Side-chain changes in an antibody Fv against a DUF6993 domain protein

The starting design was an antibody Fv with this sequence: VH: EVQLVESGGGLVQPGGSLRLSCAASGFNILSYAIHWVRQAPGKGLEWVARILVIMNIPRYADSVKGRFTISADTSKNTAYLQMNSLRAEDTAVYYCSRMESIEPRGLDVWGQGTLVTVSS VL: DIQMTQSPSSLSASVGDRVTITCRASQDISNYLAWYQQKPGKAPKLLIYSASRLQSGVPSRFSGSRSGTDFTLTISSLQPEDFATYYCQQYGSFDLTFGQGTKVEIK

Its target was a DUF6993 domain-containing protein from Microbacteriaceae: MVANGTAEQEKPFFDQVNGKLFASNGSANGRDIIDNLVASGFVKADMQVTPDKTSIGGNADSILFSVKIGDSCLLGQHGGAGYESSVQKALANGTCLIGKTRPIDW

A model of the two together, with the target as the first chain:
């Protein structure tokens, strides 16, 4: 991990941490993703994640998640098609994801 | 009303370039992947490219890699397909479509298509 | 790339017939398969997603099923407006692929 690094500097470690989780648990849910990132040193208060369940109550096919670092966001997506990630500037409202996110209340 | 409207098609010589636009209304493209799918005259559907808009991650079919570039302008709620080094086999109707990022449900909304003809 | 082998390439049927179209994926795609209908001069229209889920506004005579890597679209009683070309399409990878299409014609 690059301590106190920029989002760009942290992305290789972010991908390594997520890649290890998804290789061992391809069905990782939002809690699993967040807890793994916290255990790896990312700041929980700076995270967002989308719900595990769809609008109709079934399991979501894909989960988006993020860690805000400064004015930038480490973004990840994981689902049936696989894992992708990027670094983007934070949205105009200062968050990393739009639409429905779930509280990280554990 | 949710809509996608393509524009920018036309007649171009081999080796030429065109830029297609896919203007979205009734939804925010940040929540979607925007896809381009083409159909040559009398042929089936062929996936061309997509952009996962919030992450700004493009993907391309092998047949167009290195020649086509997909992009998005979230301030205009519009995606683009820059087509360079065009070939006769790129002649097709080009459709844009969308797939929801979190709950992918196939390509649920399509534009009307824009014709690209590559001919000497 | 995941190849989608669709059959038959065409079929002739009468109004009221039960029509079955199949698609086989070259590798496991779970239930990430969609079916589309396309009429001449029109954009494709989504019929079925997640292998078996009916898109809003699509008549209930359309249904989809999965057995392993084999997928089936069924029209339980063909109507005049159902004469069209049908495509399957996988979205179990980031690089999408379509079947070759099945033209359903009037007998």
């Amino acid at each position: 991990m690059v301590a106190n690094g920029t989002a760009e500097q942290e992305k290789p470690f972010f991908d390594q941490v997520n890649g290890k989780l998804f290789a061992s648990n391809g069905s990782a849910n939002g809690r699993d993703i967040i807890d793994n990132l916290v255990a790896s040193g990312f700041v929980k208060a700076d995270m967002q994640v989308t719900p595990d369940k769809t609008s109709i109550g079934g399991n979501a096919d894909s989960i988006l998640f993020s860690v805000k670092i400064g004015d930038s966001c480490l973004l990840g997506q994981h689902g049936g098609a696989g894992y992708e990630s990027s670094v983007q500037k934070a949205l105009a409202n200062g968050t990393c994801l739009i639409g429905k996110t779930r509280p990280i209340d554990w | 009303e949710v809509q996608l409207v393509e524009s920018g098609g036309g007649l171009v010589q081999p080796g030429g370039s065109l830029r297609l636009s896919c203007a979205a209304s009734g939804f925010n493209i940040l929540s979607y992947a925007i896809h381009w799918v083409r159909q040559a005259p009398g042929k089936g559907l062929e996936w061309v490219a997509r952009i996962l808009v919030i992450m700004n991650i493009p993907r391309y079919a092998d047949s167009v890699k290195g020649r086509f570039t997909i992009s998005a302008d979230t301030s205009k709620n519009t995606a683009y397909l820059q087509m360079n080094s065009l070939r006769a086999e790129d002649t097709a109707v080009y459709y844009c479509s969308r797939m929801e990022s979190i709950e992918p449900r196939g390509l649920d909304v399509w534009g009307q298509g824009t014709l690209v003809t590559v001919s000497s | 790339d995941i190849q989608m082998t669709q059959s038959p390439s065409s079929l002739s049927a009468s109004v009221g017939d039960r029509v079955t179209i199949t698609c086989r994926a070259s590798q496991d795609i779970s239930n990430y398969l969609a079916w589309y209908q396309q009429k001449p001069g029109k954009a494709p229209k989504l019929l079925i997603y997640s292998a078996s889920r009916l898109q809003s506004g699509v008549p209930s005579r359309f249904s989809g099923s999965r057995s392993g890597t084999d997928f089936t679209l069924t029209i339980s009683s063909l109507q005049p407006e159902d004469f069209a070309t049908y495509y399957c399409q996988q979205y179990g990878s980031f690089d999408l692929t379509f079947g070759q299409g099945t033209k359903v014609e009037i007998k």

All structures and effects described here were predicted by a structural model and remain untested by experiment. Binder residues are marked HC (heavy chain) or LC (light chain) and numbered sequentially along each chain.

The Fv sat across several target strands and their adjoining loops. In CDR-H2, HC M55 and I57 lay on the strands, while HC R50 and R59 formed salt bridges with target E84. CDR-H3 paired its backbone with target S62 and reached target T54 and D61. HC L30 and I54 met target I98 and L97, respectively, and LC Y32 and F94 covered the turn around target G80 and A81. Each step began from the best design so far, called the parent.

Step 1. HC L52->I was combined with HC I54->L. HC L52 had grazed target Q77 and E84, and HC I54 had rested on target L97. Predicted binding was essentially unchanged, and the parent was kept. Both new residues retained their partners, suggesting that these sites tolerated either branching pattern.

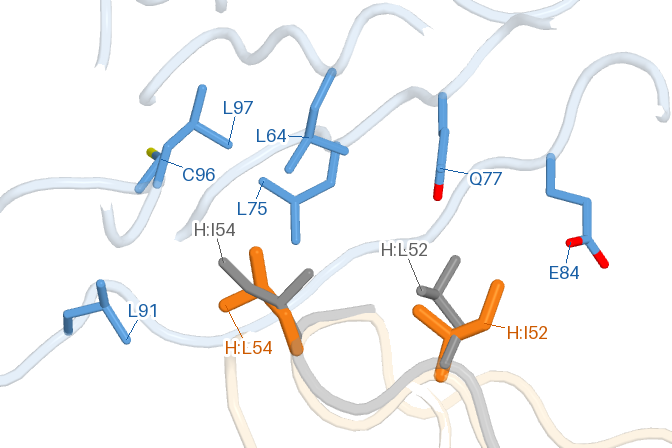
HC I54->L and L52->I near target Q77, E84 and L97, with old side chains gray, new ones orange and target residues blue. Throughout, dashed lines are the polar contacts of just the one model drawn; the description keeps to bonds found in a majority of the models.

Step 2. The changes were HC L52->I, N56->R and E103->Y. HC L52 had brushed target Q77 and E84, and HC N56 target Q88. HC E103 had lain against target T54 and hydrogen-bonded to the target S55 backbone. The calculation disfavored the set. HC R56 packed against target Q88 and HC Y103 against target T54 and D61, but the bond to target S55 disappeared. The added packing may not have repaid that loss.

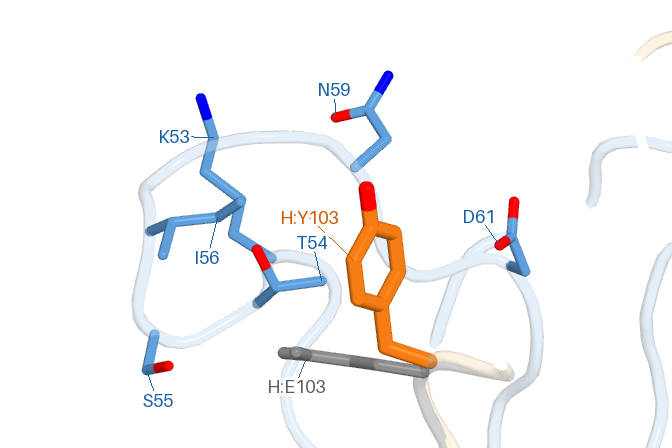
HC E103->Y beside target T54, S55 and D61.

Step 3. LC G92->L added a side chain where glycine had skimmed target G80 and A81. Predicted affinity decreased. The leucine settled on target G80, which LC Y32 no longer contacted, and LC F94 traded target G82 and Y83 for Q77. Bulk here probably disturbed the seating of the neighboring aromatic rings.

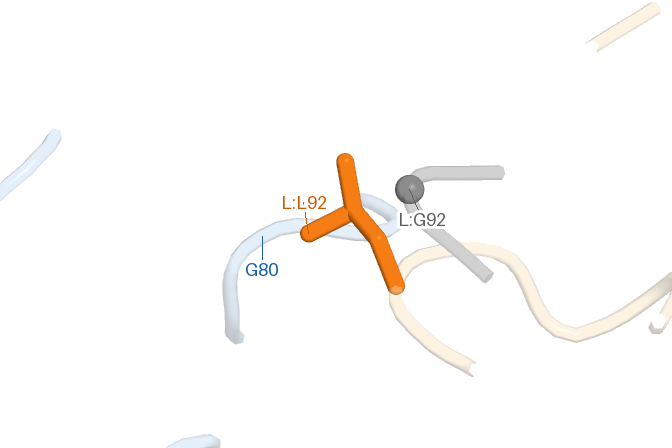
LC G92->L beside target G80.

Step 4. HC M55->Y, HC E103->S and LC F94->V were made together. HC M55 had covered target L75 to Q77, E84 and S85, with backbone hydrogen bonds to target S86 and Q88. HC E103 had held target T54 and S55, and LC F94 had spanned target A81 to E84. By the model, this variant was far less likely to bind. It could not be placed reliably, so contacts could not show which change mattered.

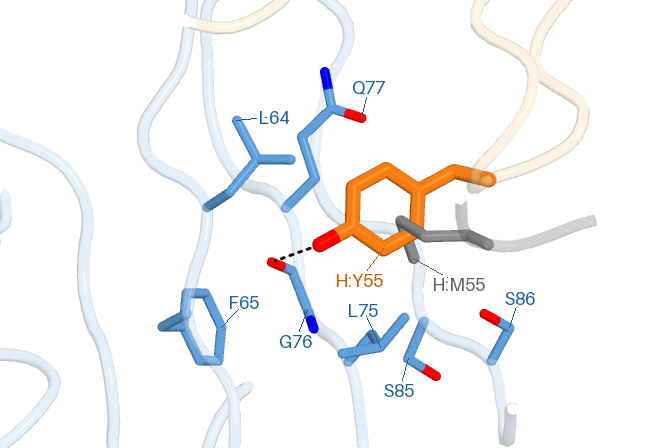
HC M55->Y near target L75, G76, Q77 and S85.

Step 5. This step made HC R59->K, HC I102->F and LC F94->W. HC R59 had paired with target E84, HC I102 had touched target T50 and bonded backbone to backbone with target S62, and LC F94 had lain along target A81 to E84. Predicted binding was much weaker. HC K59 kept the salt bridge. HC F102 reached target L64, I98 and G99 as well as T50, but lost the backbone bond, while LC W94 retained only target A81. The larger rings may have shifted the Fv, since HC I57 also left target S85 and S86.

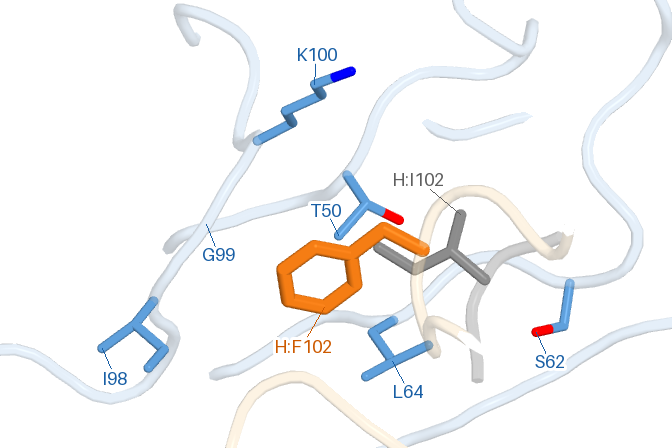
HC I102->F among target T50, S62, L64 and I98.

Step 6. HC R50->Y replaced a salt-bridge partner of target E84, and LC G92->F replaced the glycine near target G80 and A81. Predicted binding was reduced. HC Y50 found no lasting contact, LC F92 only grazed target A81, and LC Y32 again lost target G80. Both the missing charge pair and the added bulk were plausible causes.

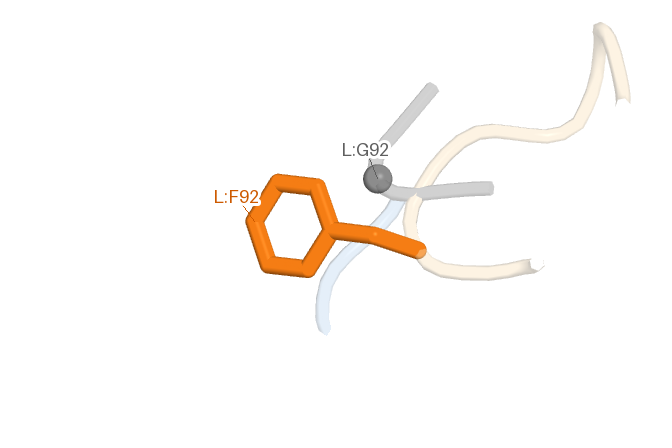
LC G92->F, with no target residue close enough to be drawn.

Step 7. Next came HC R50->S, I57->T and E103->D. The old residues had engaged target E84, target E84 to S86, and target T54 and S55, respectively. Predicted affinity decreased sharply, and no dependable binding arrangement emerged. Losing a charge while shortening other contacting side chains may have removed too much support at once.

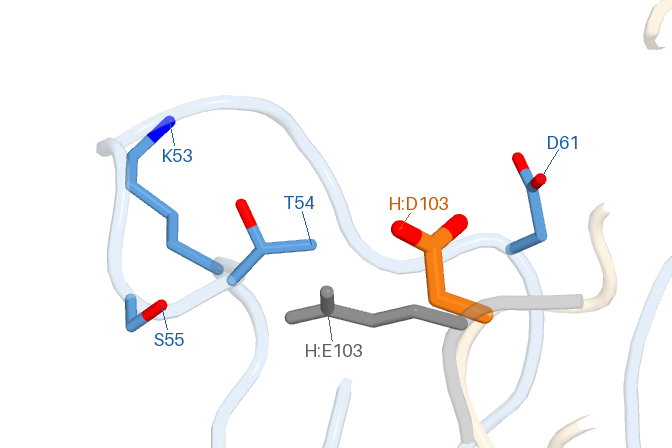
HC E103->D near target K53, T54, S55 and D61.

Step 8. HC M55->N and I102->Y were joined by LC R53->T. HC M55 had lain on the strands around target L75 and S85, and HC I102 had met target T50 and S62. LC R53 had no regular partner. The calculation strongly disfavored this variant and left its position uncertain. A polar residue at HC 55 or a large ring at HC 102 could have been responsible.

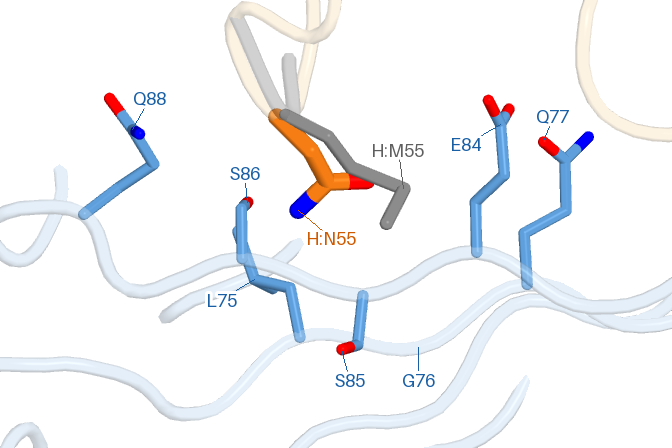
HC M55->N near target L75, Q77 and S85, with the variant laid onto the parent's pose.

Step 9. HC L52->N altered a residue in marginal contact with target Q77 and E84. Predicted affinity stayed about level, and the change was not kept. The asparagine hydrogen-bonded to target Q77, while HC M55 lost its packing on target Q77 and E84. The gain and loss may have cancelled.

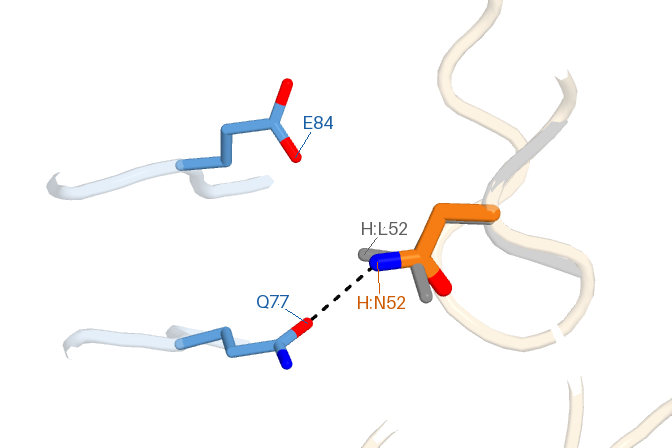
HC L52->N beside target Q77 and E84.

Step 10. HC M55->L alone replaced the methionine lying over target L75 to Q77, E84 and S85. By the model, the variant was about as likely to bind, so the parent remained. Leucine gave up target G76 and Q77, added packing on target S86 and preserved the backbone bonds to target S86 and Q88. An aliphatic side chain of similar size apparently sufficed.

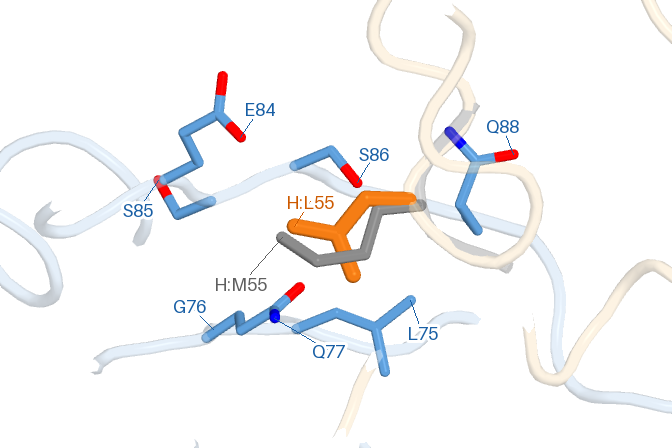
HC M55->L near target L75, E84, S85, S86 and Q88.

Step 11. The changes were HC N28->D, M55->S and I57->P. HC N28 had just reached target I98, whereas HC M55 and I57 had together covered target L75 to Q77 and E84 to S86. Predicted binding was greatly reduced, with no trustworthy placement. Serine offers little packing surface and proline restricts the backbone, so CDR-H2 may have lost its fit to the strands.

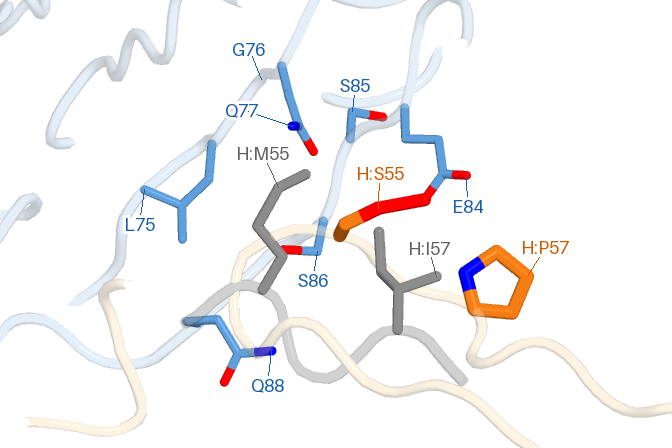
HC M55->S and I57->P near target L75 to Q77 and E84 to S86.

Step 12. HC I102->V trimmed the residue that had touched target T50 and paired with the target S62 backbone. The calculation showed no clear preference, and the parent stayed. Valine lost the packing but kept the hydrogen bond, suggesting that isoleucine's extra carbon was dispensable.

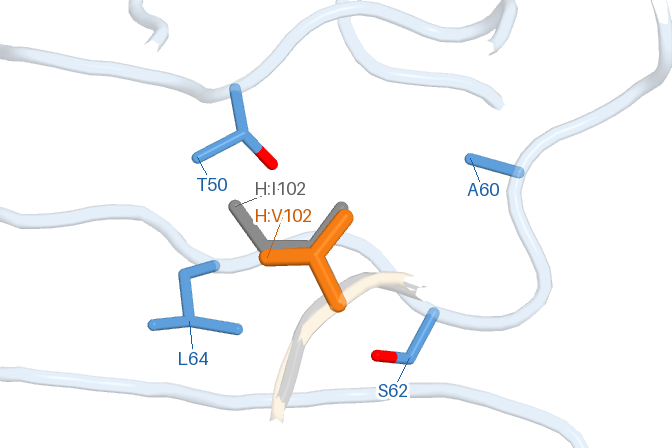
HC I102->V among target T50, A60, S62 and L64.

Step 13. HC S31->D, S101->N and I102->V were combined. HC S31 had brushed target I98, HC S101 had made a backbone hydrogen bond to target Q77, and HC I102 had met target T50 and S62. Predicted binding was stronger, and this variant became the parent. HC D31 packed against target I98, and HC N101 kept its bond while reaching target L64. HC V102 touched target T50, although its backbone pairing was absent here. Fuller coverage of the hydrophobic target L64 and I98 may have helped, but no single change could be credited.

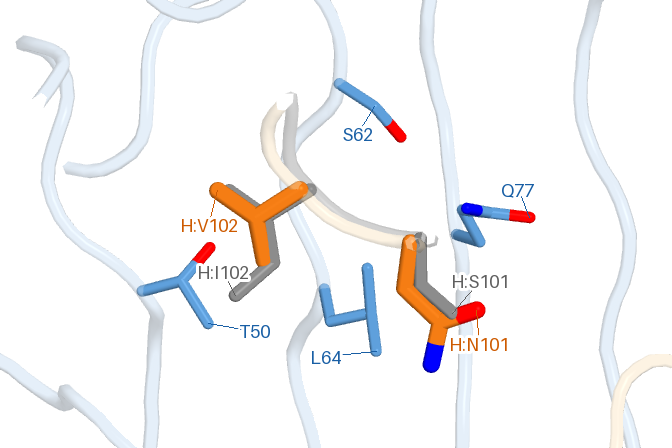
HC I102->V and S101->N near target T50, S62, L64 and Q77.

Step 14. HC D31->L was paired with HC M55->L. The aspartate had rested on target I98, and the methionine on target L75, G76, E84 and S85. Predicted affinity increased, and both changes were carried forward. HC L31 stayed on target I98, and HC L55 kept the backbone bonds and all packing except on target G76. HC E103 came close to the like-charged target D61. Leucine should suit an isoleucine neighbor better than aspartate does, and the HC 55 change had been neutral earlier. This pointed toward HC L31, though it was never tested alone.

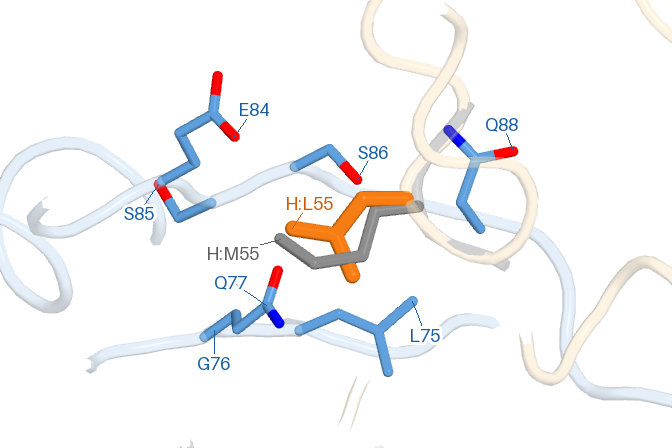
HC M55->L near target L75, G76, E84 and S85.

Step 15. HC P104->Y replaced a proline that had leaned on target D61. The calculation favored the change, and it entered the parent. Tyrosine packed against target D61 and S62 and made a backbone hydrogen bond to target D61. LC Y32 also bonded to target D61, HC V102 gained packing on target S62, and the like-charge contact of HC E103 disappeared. A better fit around this aspartate probably outweighed the loss of the bond from HC N101 to target Q77 and of LC Y32 packing on target G80.

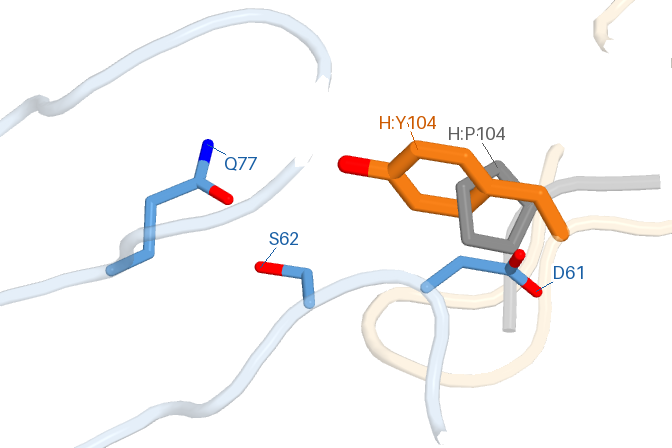
HC P104->Y beside target D61, S62 and Q77.

Step 16. HC L52->E, R59->N and V102->S were made together. HC L52 had rested on target Q77, and HC R59 had paired with target E84. HC V102 had contacted target T50, S62 and L64, with backbone bonds to target D61 and S62. Predicted binding was far weaker, and the parent was retained. The model found no reliable pose. Removing a positive charge and adding a negative one near target E84 may have hurt, as may the loss of valine's packing.

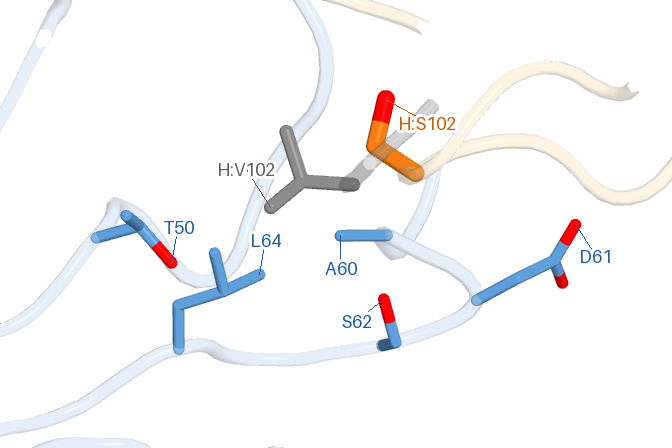
HC V102->S among target T50, D61, S62 and L64.

The best design came from step 15 and carried HC S31->L, M55->L, S101->N, I102->V and P104->Y. By the model, it was far more likely to bind than the start, and its interface was predicted with confidence.

Its sequence was: VH: EVQLVESGGGLVQPGGSLRLSCAASGFNILLYAIHWVRQAPGKGLEWVARILVILNIPRYADSVKGRFTISADTSKNTAYLQMNSLRAEDTAVYYCSRMENVEYRGLDVWGQGTLVTVSS VL: DIQMTQSPSSLSASVGDRVTITCRASQDISNYLAWYQQKPGKAPKLLIYSASRLQSGVPSRFSGSRSGTDFTLTISSLQPEDFATYYCQQYGSFDLTFGQGTKVEIK

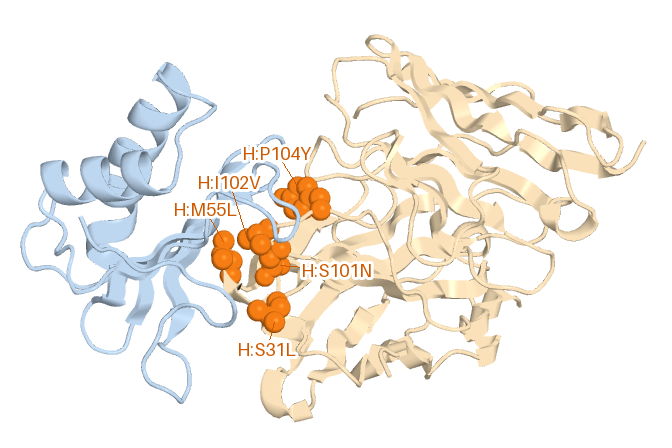
The final complex, with the target pale blue, the binder pale orange and side chains that differ from the start as orange spheres.

Overall, the predictions favored aliphatic side chains on this target's strands and hydrophobic loop. That meant methionine or leucine at HC 55, isoleucine at HC 57, and leucine or isoleucine against target L97 and I98, supplied by HC L30, L31 and I54. They favored keeping HC R50 and R59 opposite target E84. In CDR-H3, the preferred combination had asparagine at HC 101 on target L64, valine or isoleucine at HC 102 along the target S62 backbone, glutamate at HC 103 by target S55, and tyrosine at HC 104 on target D61. LC Y32 and F94 provided aromatic cover, while HC 52 tolerated leucine, isoleucine or asparagine.

The calculation disfavored bulk at LC 92. It also disfavored variants with tyrosine or small polar residues at HC 55, aromatic residues or serine at HC 102, a lost positive charge near target E84, or replacements of HC I57, HC E103 or LC F94. Those changes occurred only in combinations, so their individual costs remained uncertain.